Researcher: The target is a GntR family transcriptional regulator from Gallaecimonas: MSQAPSIPLYEQLASELVDAVLDGRLEEGSAIPSVRQLAAQQQINPLTVQRALALLADRGIIERRRGQGSTVAQGARQKLLIEQRQQFLEHDWPRIRAQIKRLGLDLHALSSEANGEVDGNTD

The starting design is a 71-residue minibinder: SDEELFELIFGRRRGSYLARKRRFKQRIFNAILRILRRKLRKAKSRKRKRKILRKIAEQRRFYAEFMRPYQ

Predicted structure:
Amino acid sequence: MSQAPSIPLYEQLASELVDAVLDGRLEEGSAIPSVRQLAAQQQINPLTVQRALALLADRGIIERRRGQGSTVAQGARQKLLIEQRQQFLEHDWPRIRAQIKRLGLDLHALSSEANGEVDGNTD
Amino acid sequence: SDEELFELIFGRRRGSYLARKRRFKQRIFNAILRILRRKLRKAKSRKRKRKILRKIAEQRRFYAEFMRPYQ
Repeated sequence: MSQAPSIPLYEQLASELVDAVLDGRLEEGSAIPSVRQLAAQQQINPLTVQRALALLADRGIIERRRGQGSTVAQGARQKLLIEQRQQFLEHDWPRIRAQIKRLGLDLHALSSEANGEVDGNTD
Repeated sequence: SDEELFELIFGRRRGSYLARKRRFKQRIFNAILRILRRKLRKAKSRKRKRKILRKIAEQRRFYAEFMRPYQ
């Protein structure tokens, strides 16, 4: 579970479902547990569960159908991976590159050193 | 390259996204410090040594701020 404080419960549930899709615990095309099942498992209000599922449906991660349960949308895992890649490349990586340049370091030497940071051999 | 570094983080390994990001940032920080320490050992003048020590201090401050979201 994320350590971000003060996240609304519906966002926490949505994040857990996103993790399940990314980790392969919820496969594309598979059924999402019902609102009732999720509310019981998480001990939260069913309306909160419905809000979480609506958020994921708006993002195209799940498909909801009238009078039926939800399923994981086709392409959802790849979409989530692309989103996480974008977040890293837009937020974290530029700060790392700027610091590398500020220190006057060679990116290739750094890449080689980082790969060679495999455990155990120097200590 | 950017592609090689990206694969270190987002390759085909499973597990928490935040943990993978944290480990990647730690590996980069350690690599930077190892390079700077190697340069410090090879430095021949006091002026060069002071410059490298300032870079090491700067890198430690940068890392503390950079890792704050994962604490």

Where does it sit on the target?

Modeller: Every structure and outcome here is a prediction, with no binding measurements behind it. The binder's second and third helices lie against a mostly helical stretch of the target, from Gln84 to Glu117. There the target offers hydrophobic side chains, including Phe88, Ile96, Leu103, Leu105 and Leu110, among charged ones such as Asp92, Arg95 and Glu113. The binder's first helix starts out against target Phe88, Leu89 and Trp93.

Researcher: What does Y70A do, in the binder's tail?

Modeller: It makes no appreciable difference in silico, so the starting design remains the parent. Binder Tyr70 only grazes target Asp92, and the alanine only grazes target Ile7. The ring appears to contribute little in this design.

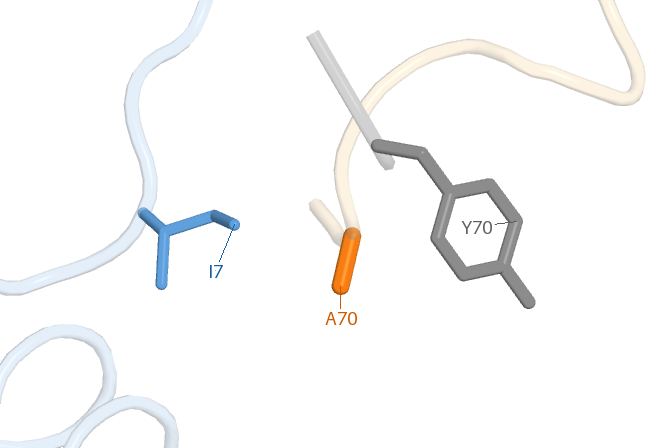
Y70A near target Ile7, with the old side chain in gray, the new one in orange and target residues in blue. Dashes in these pictures mark polar contacts in a single prediction; a bond that most other predictions lack is treated as absent in the text.

Researcher: And E4D/F66K, in the first and third helices?

Modeller: This mutant underperforms in silico. In the parent, binder Phe66 rests on target Asp92, Arg95 and Ile96, while binder Glu4 hardly reaches target Ser111. The mutant cannot be placed reliably, so its contacts are unknown. Losing the aromatic packing is the likelier cause, though the two changes are not separated.

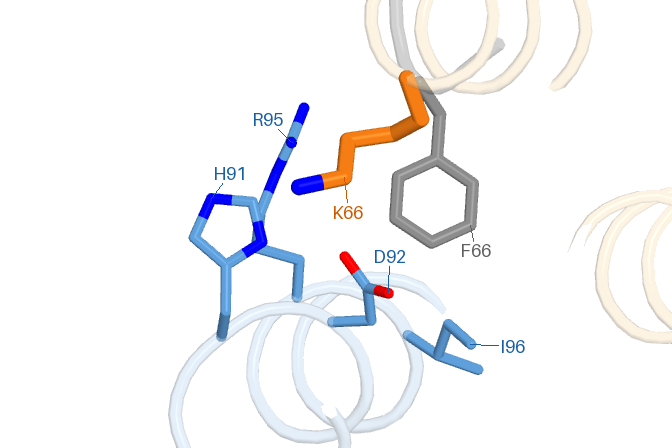
F66K laid onto the parent's pose, with target His91, Asp92, Arg95 and Ile96.

Researcher: What about Q59Y in the third helix?

Modeller: It is expected to hurt. Binder Gln59 hydrogen-bonds to target Gln99 and lies against target Leu103, and with tyrosine no dependable pose emerges. A rigid, bulky ring probably cannot reproduce the fit of the slim, flexible amide.

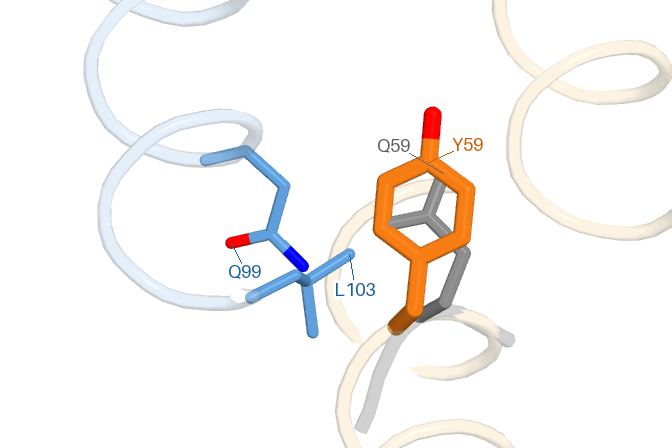
Q59Y laid onto the parent's pose, with target Gln99 and Leu103.

Researcher: How does L5A fare, in the first helix?

Modeller: It comes out level with the parent and is not kept. Binder Leu5 sits against target Trp93 and Ser111, whereas the alanine just brushes target Ala31 in a shifted pose. Binder Phe6 and Phe10 leave target Leu89 and Phe88, and binder Tyr17 gains a hydrogen bond to target Gln84. That suggests the first helix's original placement is worth little.

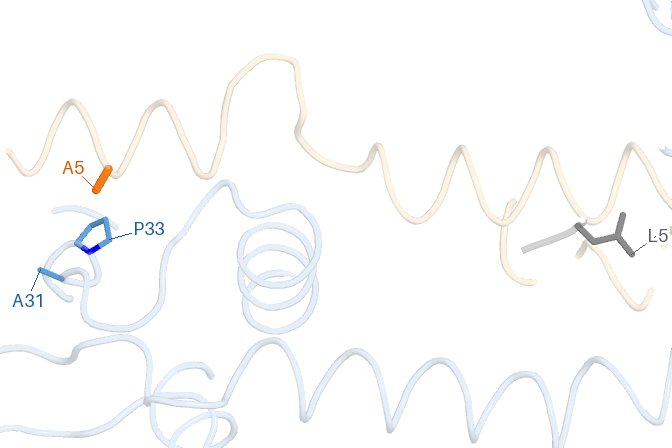
L5A in the mutant's pose, with target Ala31 and Pro33.

Researcher: What happens with Y63A in the third helix?

Modeller: The modelled interface improves, and this mutant becomes the parent. Neither tyrosine nor alanine holds a lasting contact with the target here. Elsewhere, binder Phe29 comes to rest on target Ile96, while binder Asn30 lets go of target Glu117. Removing the ring may let the helices settle differently, but local contacts do not explain the gain.

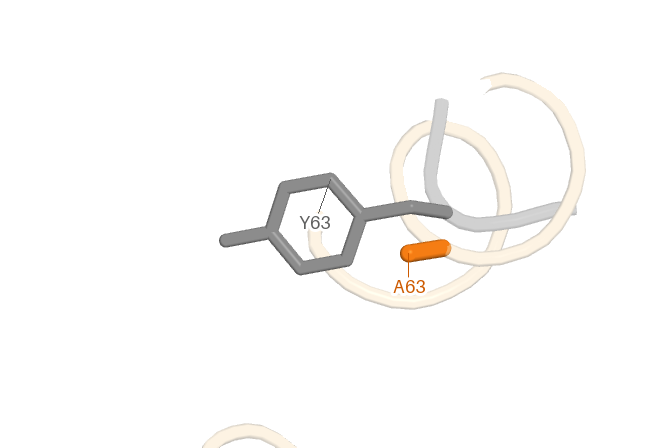
Y63A in the mutant's pose, with no target residue near enough to draw.

Researcher: And F6T, back in the first helix?

Modeller: No real effect is predicted, and the phenylalanine stays. In the current parent, binder Phe6 lies on a different patch than at the start: target Pro33, Gln37, Leu38 and Gln41. Threonine gives that up, and binder Lys25 also leaves target Phe88. A new hydrogen bond from binder Lys21 to target Gln87 may partly compensate.

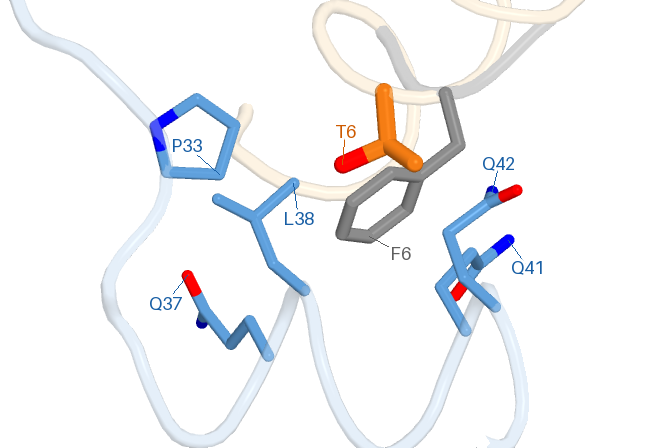
F6T with target Pro33, Gln37, Leu38, Gln41 and Gln42.

Researcher: What does R34Q do in the second helix?

Modeller: The modelled interface deteriorates. Binder Arg34 lies along target Glu113 and Glu117, forms salt bridges with them, and hydrogen-bonds to the Glu113 backbone. Glutamine, shorter and neutral, scarcely reaches Glu113. Binder Ile32 gains packing on target Ile100, but this acidic patch seems to need arginine's length and charge.

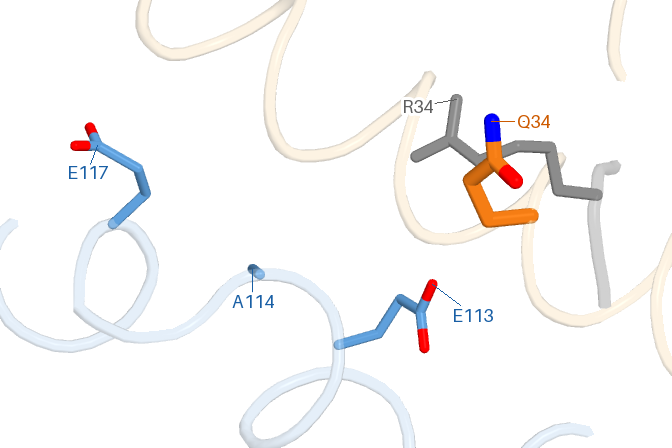
R34Q with target Glu113, Ala114 and Glu117.

Researcher: How about K25Y/E65D, in the second and third helices?

Modeller: The pair outperforms the parent in silico, and both changes carry forward. Binder Lys25 touches target Phe88 and forms a salt bridge with target Asp92. Tyrosine hydrogen-bonds to that aspartate instead and spreads across target Phe88, Asp92 and Ile96. Binder Tyr70 also gains a hydrogen bond to Asp92, while binder Lys21 comes off Phe88. Neither residue at binder position 65 engages the target steadily, so the tyrosine is the more plausible contributor, though this mutant alone cannot show that.

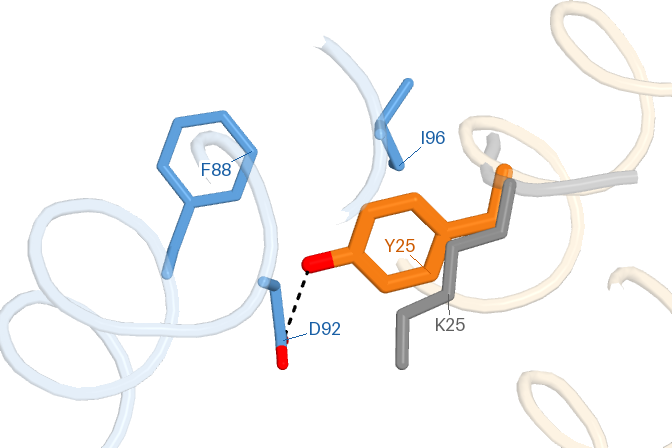
K25Y with target Phe88, Asp92 and Ile96.

Researcher: What comes of Y17F, early in the second helix?

Modeller: The prediction is essentially unchanged, and the parent stands. Either ring lies against target Leu81 and Gln84, so the hydroxyl looks dispensable. The pose shifts, with the backbone of binder Phe17 hydrogen-bonding to target Asp23 and binder Asp2 reaching target Trp93 and Arg97, for no net benefit.

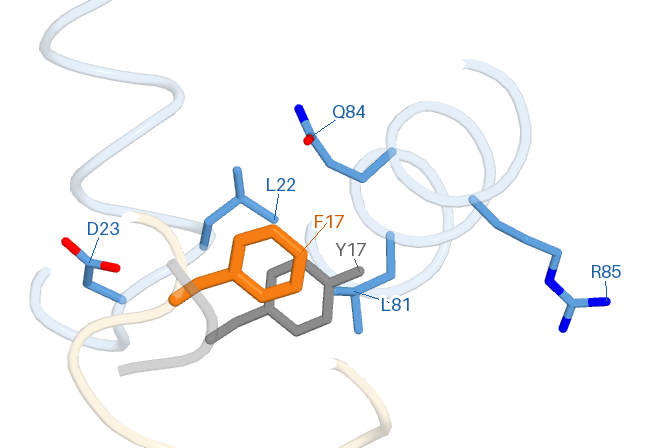
Y17F with target Leu22, Asp23, Leu81, Gln84 and Arg85.

Researcher: And A31P/R41L, both in the second helix?

Modeller: This mutant underperforms by a wide margin in silico. Proline still touches target Glu113 and Ala114, as the alanine does, and binder position 41 has no stable contact either way. However, the pose moves, breaking hydrogen bonds from binder Arg27 to the target's Ala114 backbone and from binder Tyr70 to target Asp92. Proline lacks the amide hydrogen that a helix relies on, so distortion is a reasonable guess, although R41L may contribute.

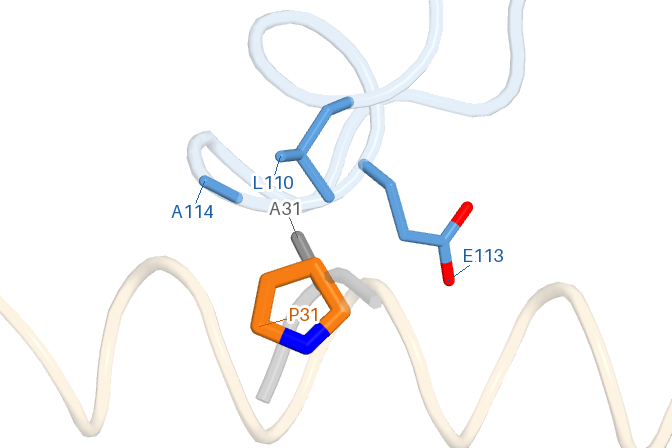
A31P with target Leu110, Glu113 and Ala114.

Researcher: What about R12D/F66D, in the first loop and third helix?

Modeller: Together they are expected to hurt. Binder position 12 has no persistent partner before or after, but binder Asp66 loses the phenylalanine's hold on target Asp92, Arg95 and Ile96. The pose shifts, and binder Phe29 leaves Ile96 too. Mutants with either charge at position 66 underperform, which points to the missing ring, though each carries a second change.

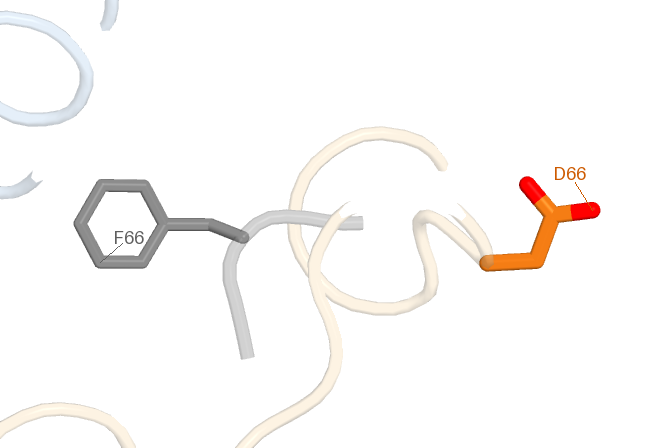
F66D in the mutant's pose, with no target residue near enough to draw.

Researcher: How does Y25M compare with the parent?

Modeller: It underperforms in silico. Methionine keeps contact with target Phe88 but loses the packing on target Asp92 and Ile96, along with the hydrogen bond to Asp92. Binder Lys21 returns to Phe88 without making up the difference. This single change supports a role for Tyr25 itself, probably because a ring tipped with a hydroxyl suits a patch that is both hydrophobic and acidic.

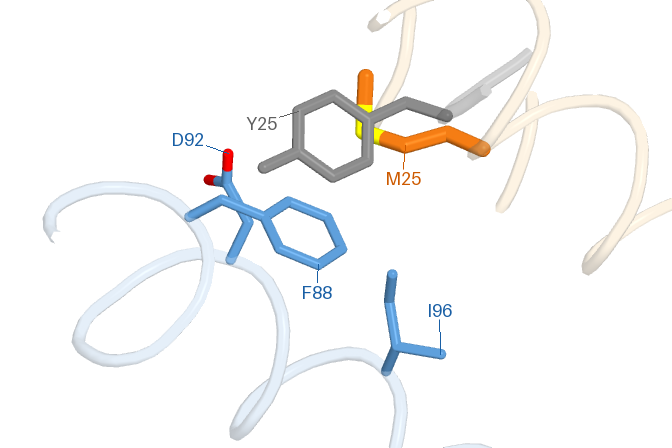
Y25M with target Phe88, Asp92 and Ile96.

Researcher: And S16T, in the loop before the second helix?

Modeller: It is predicted to be neutral and is not adopted. Serine skims target Asp23, and threonine skims target Asp23 and Arg25. The backbone of binder Tyr17 gains a hydrogen bond to Asp23, while binder Arg27 loses its bond to target Ala114. The added methyl seems to find little to grip.

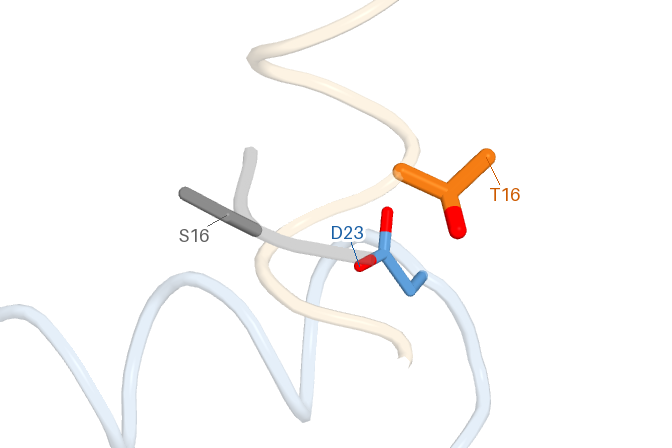
S16T in the mutant's pose, with target Asp23.

Researcher: What does F62L do in the third helix?

Modeller: With leucine, the modelled interface deteriorates. Binder Phe62 spans target Arg95 and Gln99, whereas leucine reaches only Gln99. As the pose shifts, binder Gln59 slips off target Leu103 and binder Arg27 loses its hydrogen bond to target Ala114. A broad, flat ring probably covers these long target side chains better than a smaller, branched group.

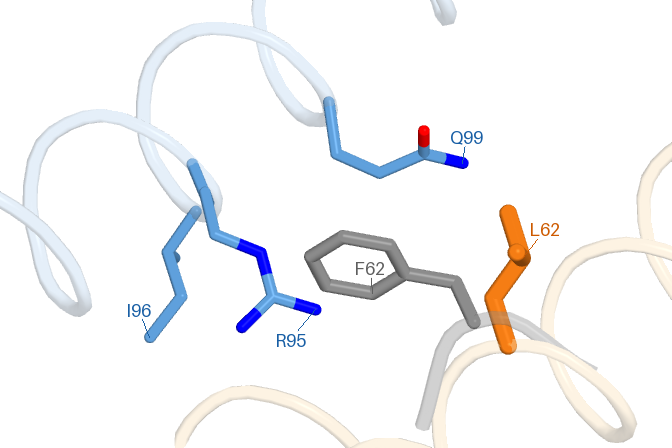
F62L with target Arg95, Ile96 and Gln99.

Researcher: What about L5H in the first helix?

Modeller: This change is expected to help, and the mutant becomes the parent. By this stage binder Leu5 has no consistent contact, whereas histidine settles against Pro33 in a target loop. Binder Leu8 also gains packing on target Arg25, and binder Arg68 on target Ser6. Aromatic rings often stack well on proline, which could explain why histidine helps where alanine, in an earlier parent, makes no difference.

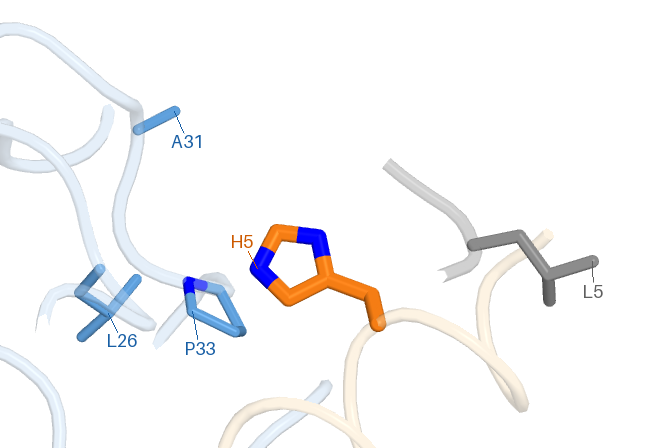
L5H in the mutant's pose, with target Leu26, Ala31 and Pro33.

Researcher: And I35V in the second helix?

Modeller: The mutant roughly matches the parent in silico, so isoleucine stays. Both side chains sit against target Leu110 and Glu113. Target Leu105 trades binder Ile32 for binder Leu36 and Lys39, and binder Arg68 leaves target Ser6. A slightly smaller branched residue apparently does the same job.

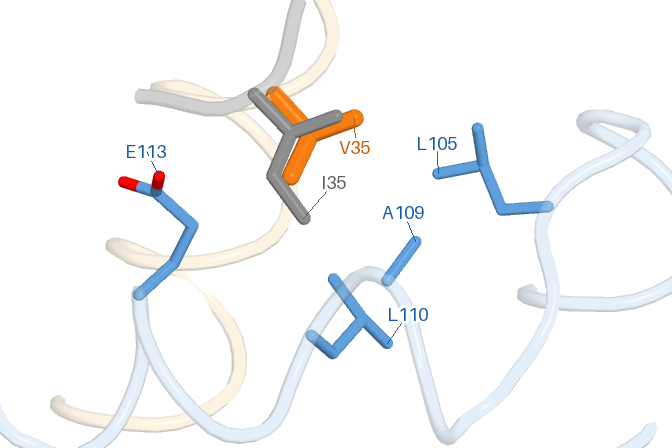
I35V with target Leu105, Ala109, Leu110 and Glu113.

Researcher: How does F10H/A31K fare, in the first and second helices?

Modeller: It underperforms the parent in silico. Binder Phe10 nestles among target Leu13, Glu16, Leu17, Leu38 and Gln42, and histidine retains none of that. Binder Lys31 keeps the alanine's contact with target Ala114 but not with Glu113. The pose shifts, taking binder His5 and Phe6 off target Pro33. The more polar histidine may suit that leucine-rich patch poorly, but the lysine could share the blame.

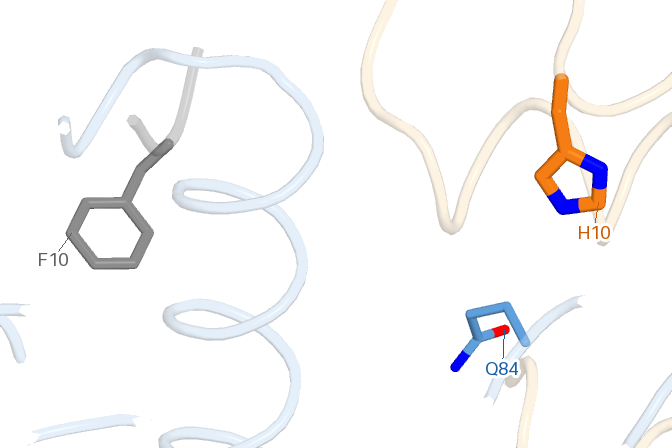
F10H in the mutant's pose, with target Gln84.

Researcher: What happens with I32Y in the second helix?

Modeller: The modelled interface deteriorates sharply. Binder Ile32 rests on target Leu105 and Leu110. Tyrosine keeps those, adds target Gln99, Ile100 and Leu103, and hydrogen-bonds to the backbone of target Ile96. Yet binder Phe29 loses Ile96, binder Tyr17 loses target Leu81, and binder Ser16 loses its hydrogen bond to target Asp19. The large ring may act as a wedge, gaining local contacts at the expense of the wider fit.

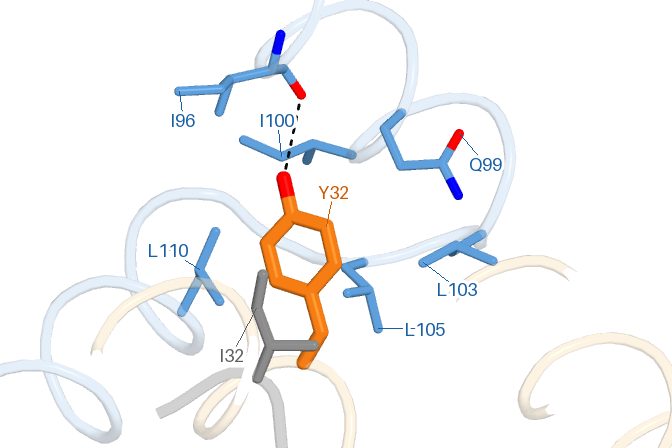
I32Y with target Ile96, Gln99, Ile100, Leu103, Leu105 and Leu110.

Researcher: Which design is best overall?

Modeller: The one carrying L5H/K25Y/Y63A/E65D. It far outperforms the starting design in silico, and its interface is predicted with confidence. Its sequence is: SDEEHFELIFGRRRGSYLARKRRFYQRIFNAILRILRRKLRKAKSRKRKRKILRKIAEQRRFAADFMRPYQ

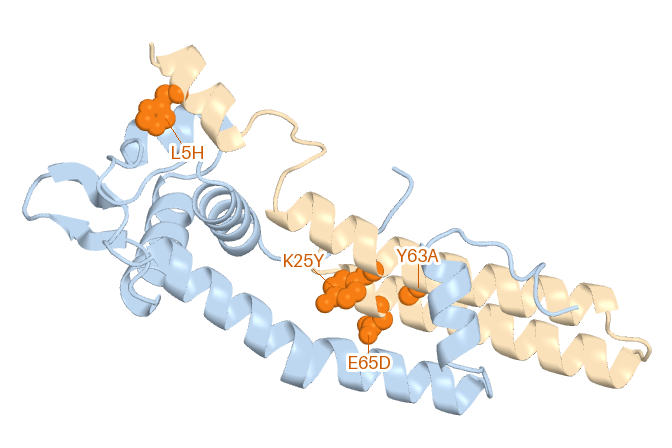
The whole final complex, with the target in pale blue, the binder in pale orange and the side chains that differ from the start as orange spheres.

Researcher: So what does this target want from a binder?

Modeller: The predictions favor aromatic side chains along the target surface from Phe88 to Gln99. That means tyrosine at binder position 25, packing while it hydrogen-bonds to target Asp92, phenylalanine at 62, and probably phenylalanine at 66. They also favor binder Gln59 opposite target Gln99, and a long, positive Arg34 opposite target Glu113. Against target Leu105 and Leu110, moderate hydrophobic residues fit: isoleucine at binder position 32, and isoleucine or valine at 35.

In the binder's first helix, the models prefer His5 on target Pro33 and, less certainly, Phe10 on the patch around target Leu13, Leu17 and Leu38. Alanine is preferred to tyrosine at binder position 63, apparently for indirect reasons. Binder positions 6, 16, 17 and 70 tolerate the changes tried, although Tyr70 gains its hydrogen bond only in a later parent.

The predictions argue against tyrosine at binder positions 32 and 59, giving up the rings at 25 and 62, and replacing Arg34 with a shorter, neutral residue. On the evidence of paired changes only, they also disfavor a charge at 66, histidine at 10, and lysine or especially proline at 31.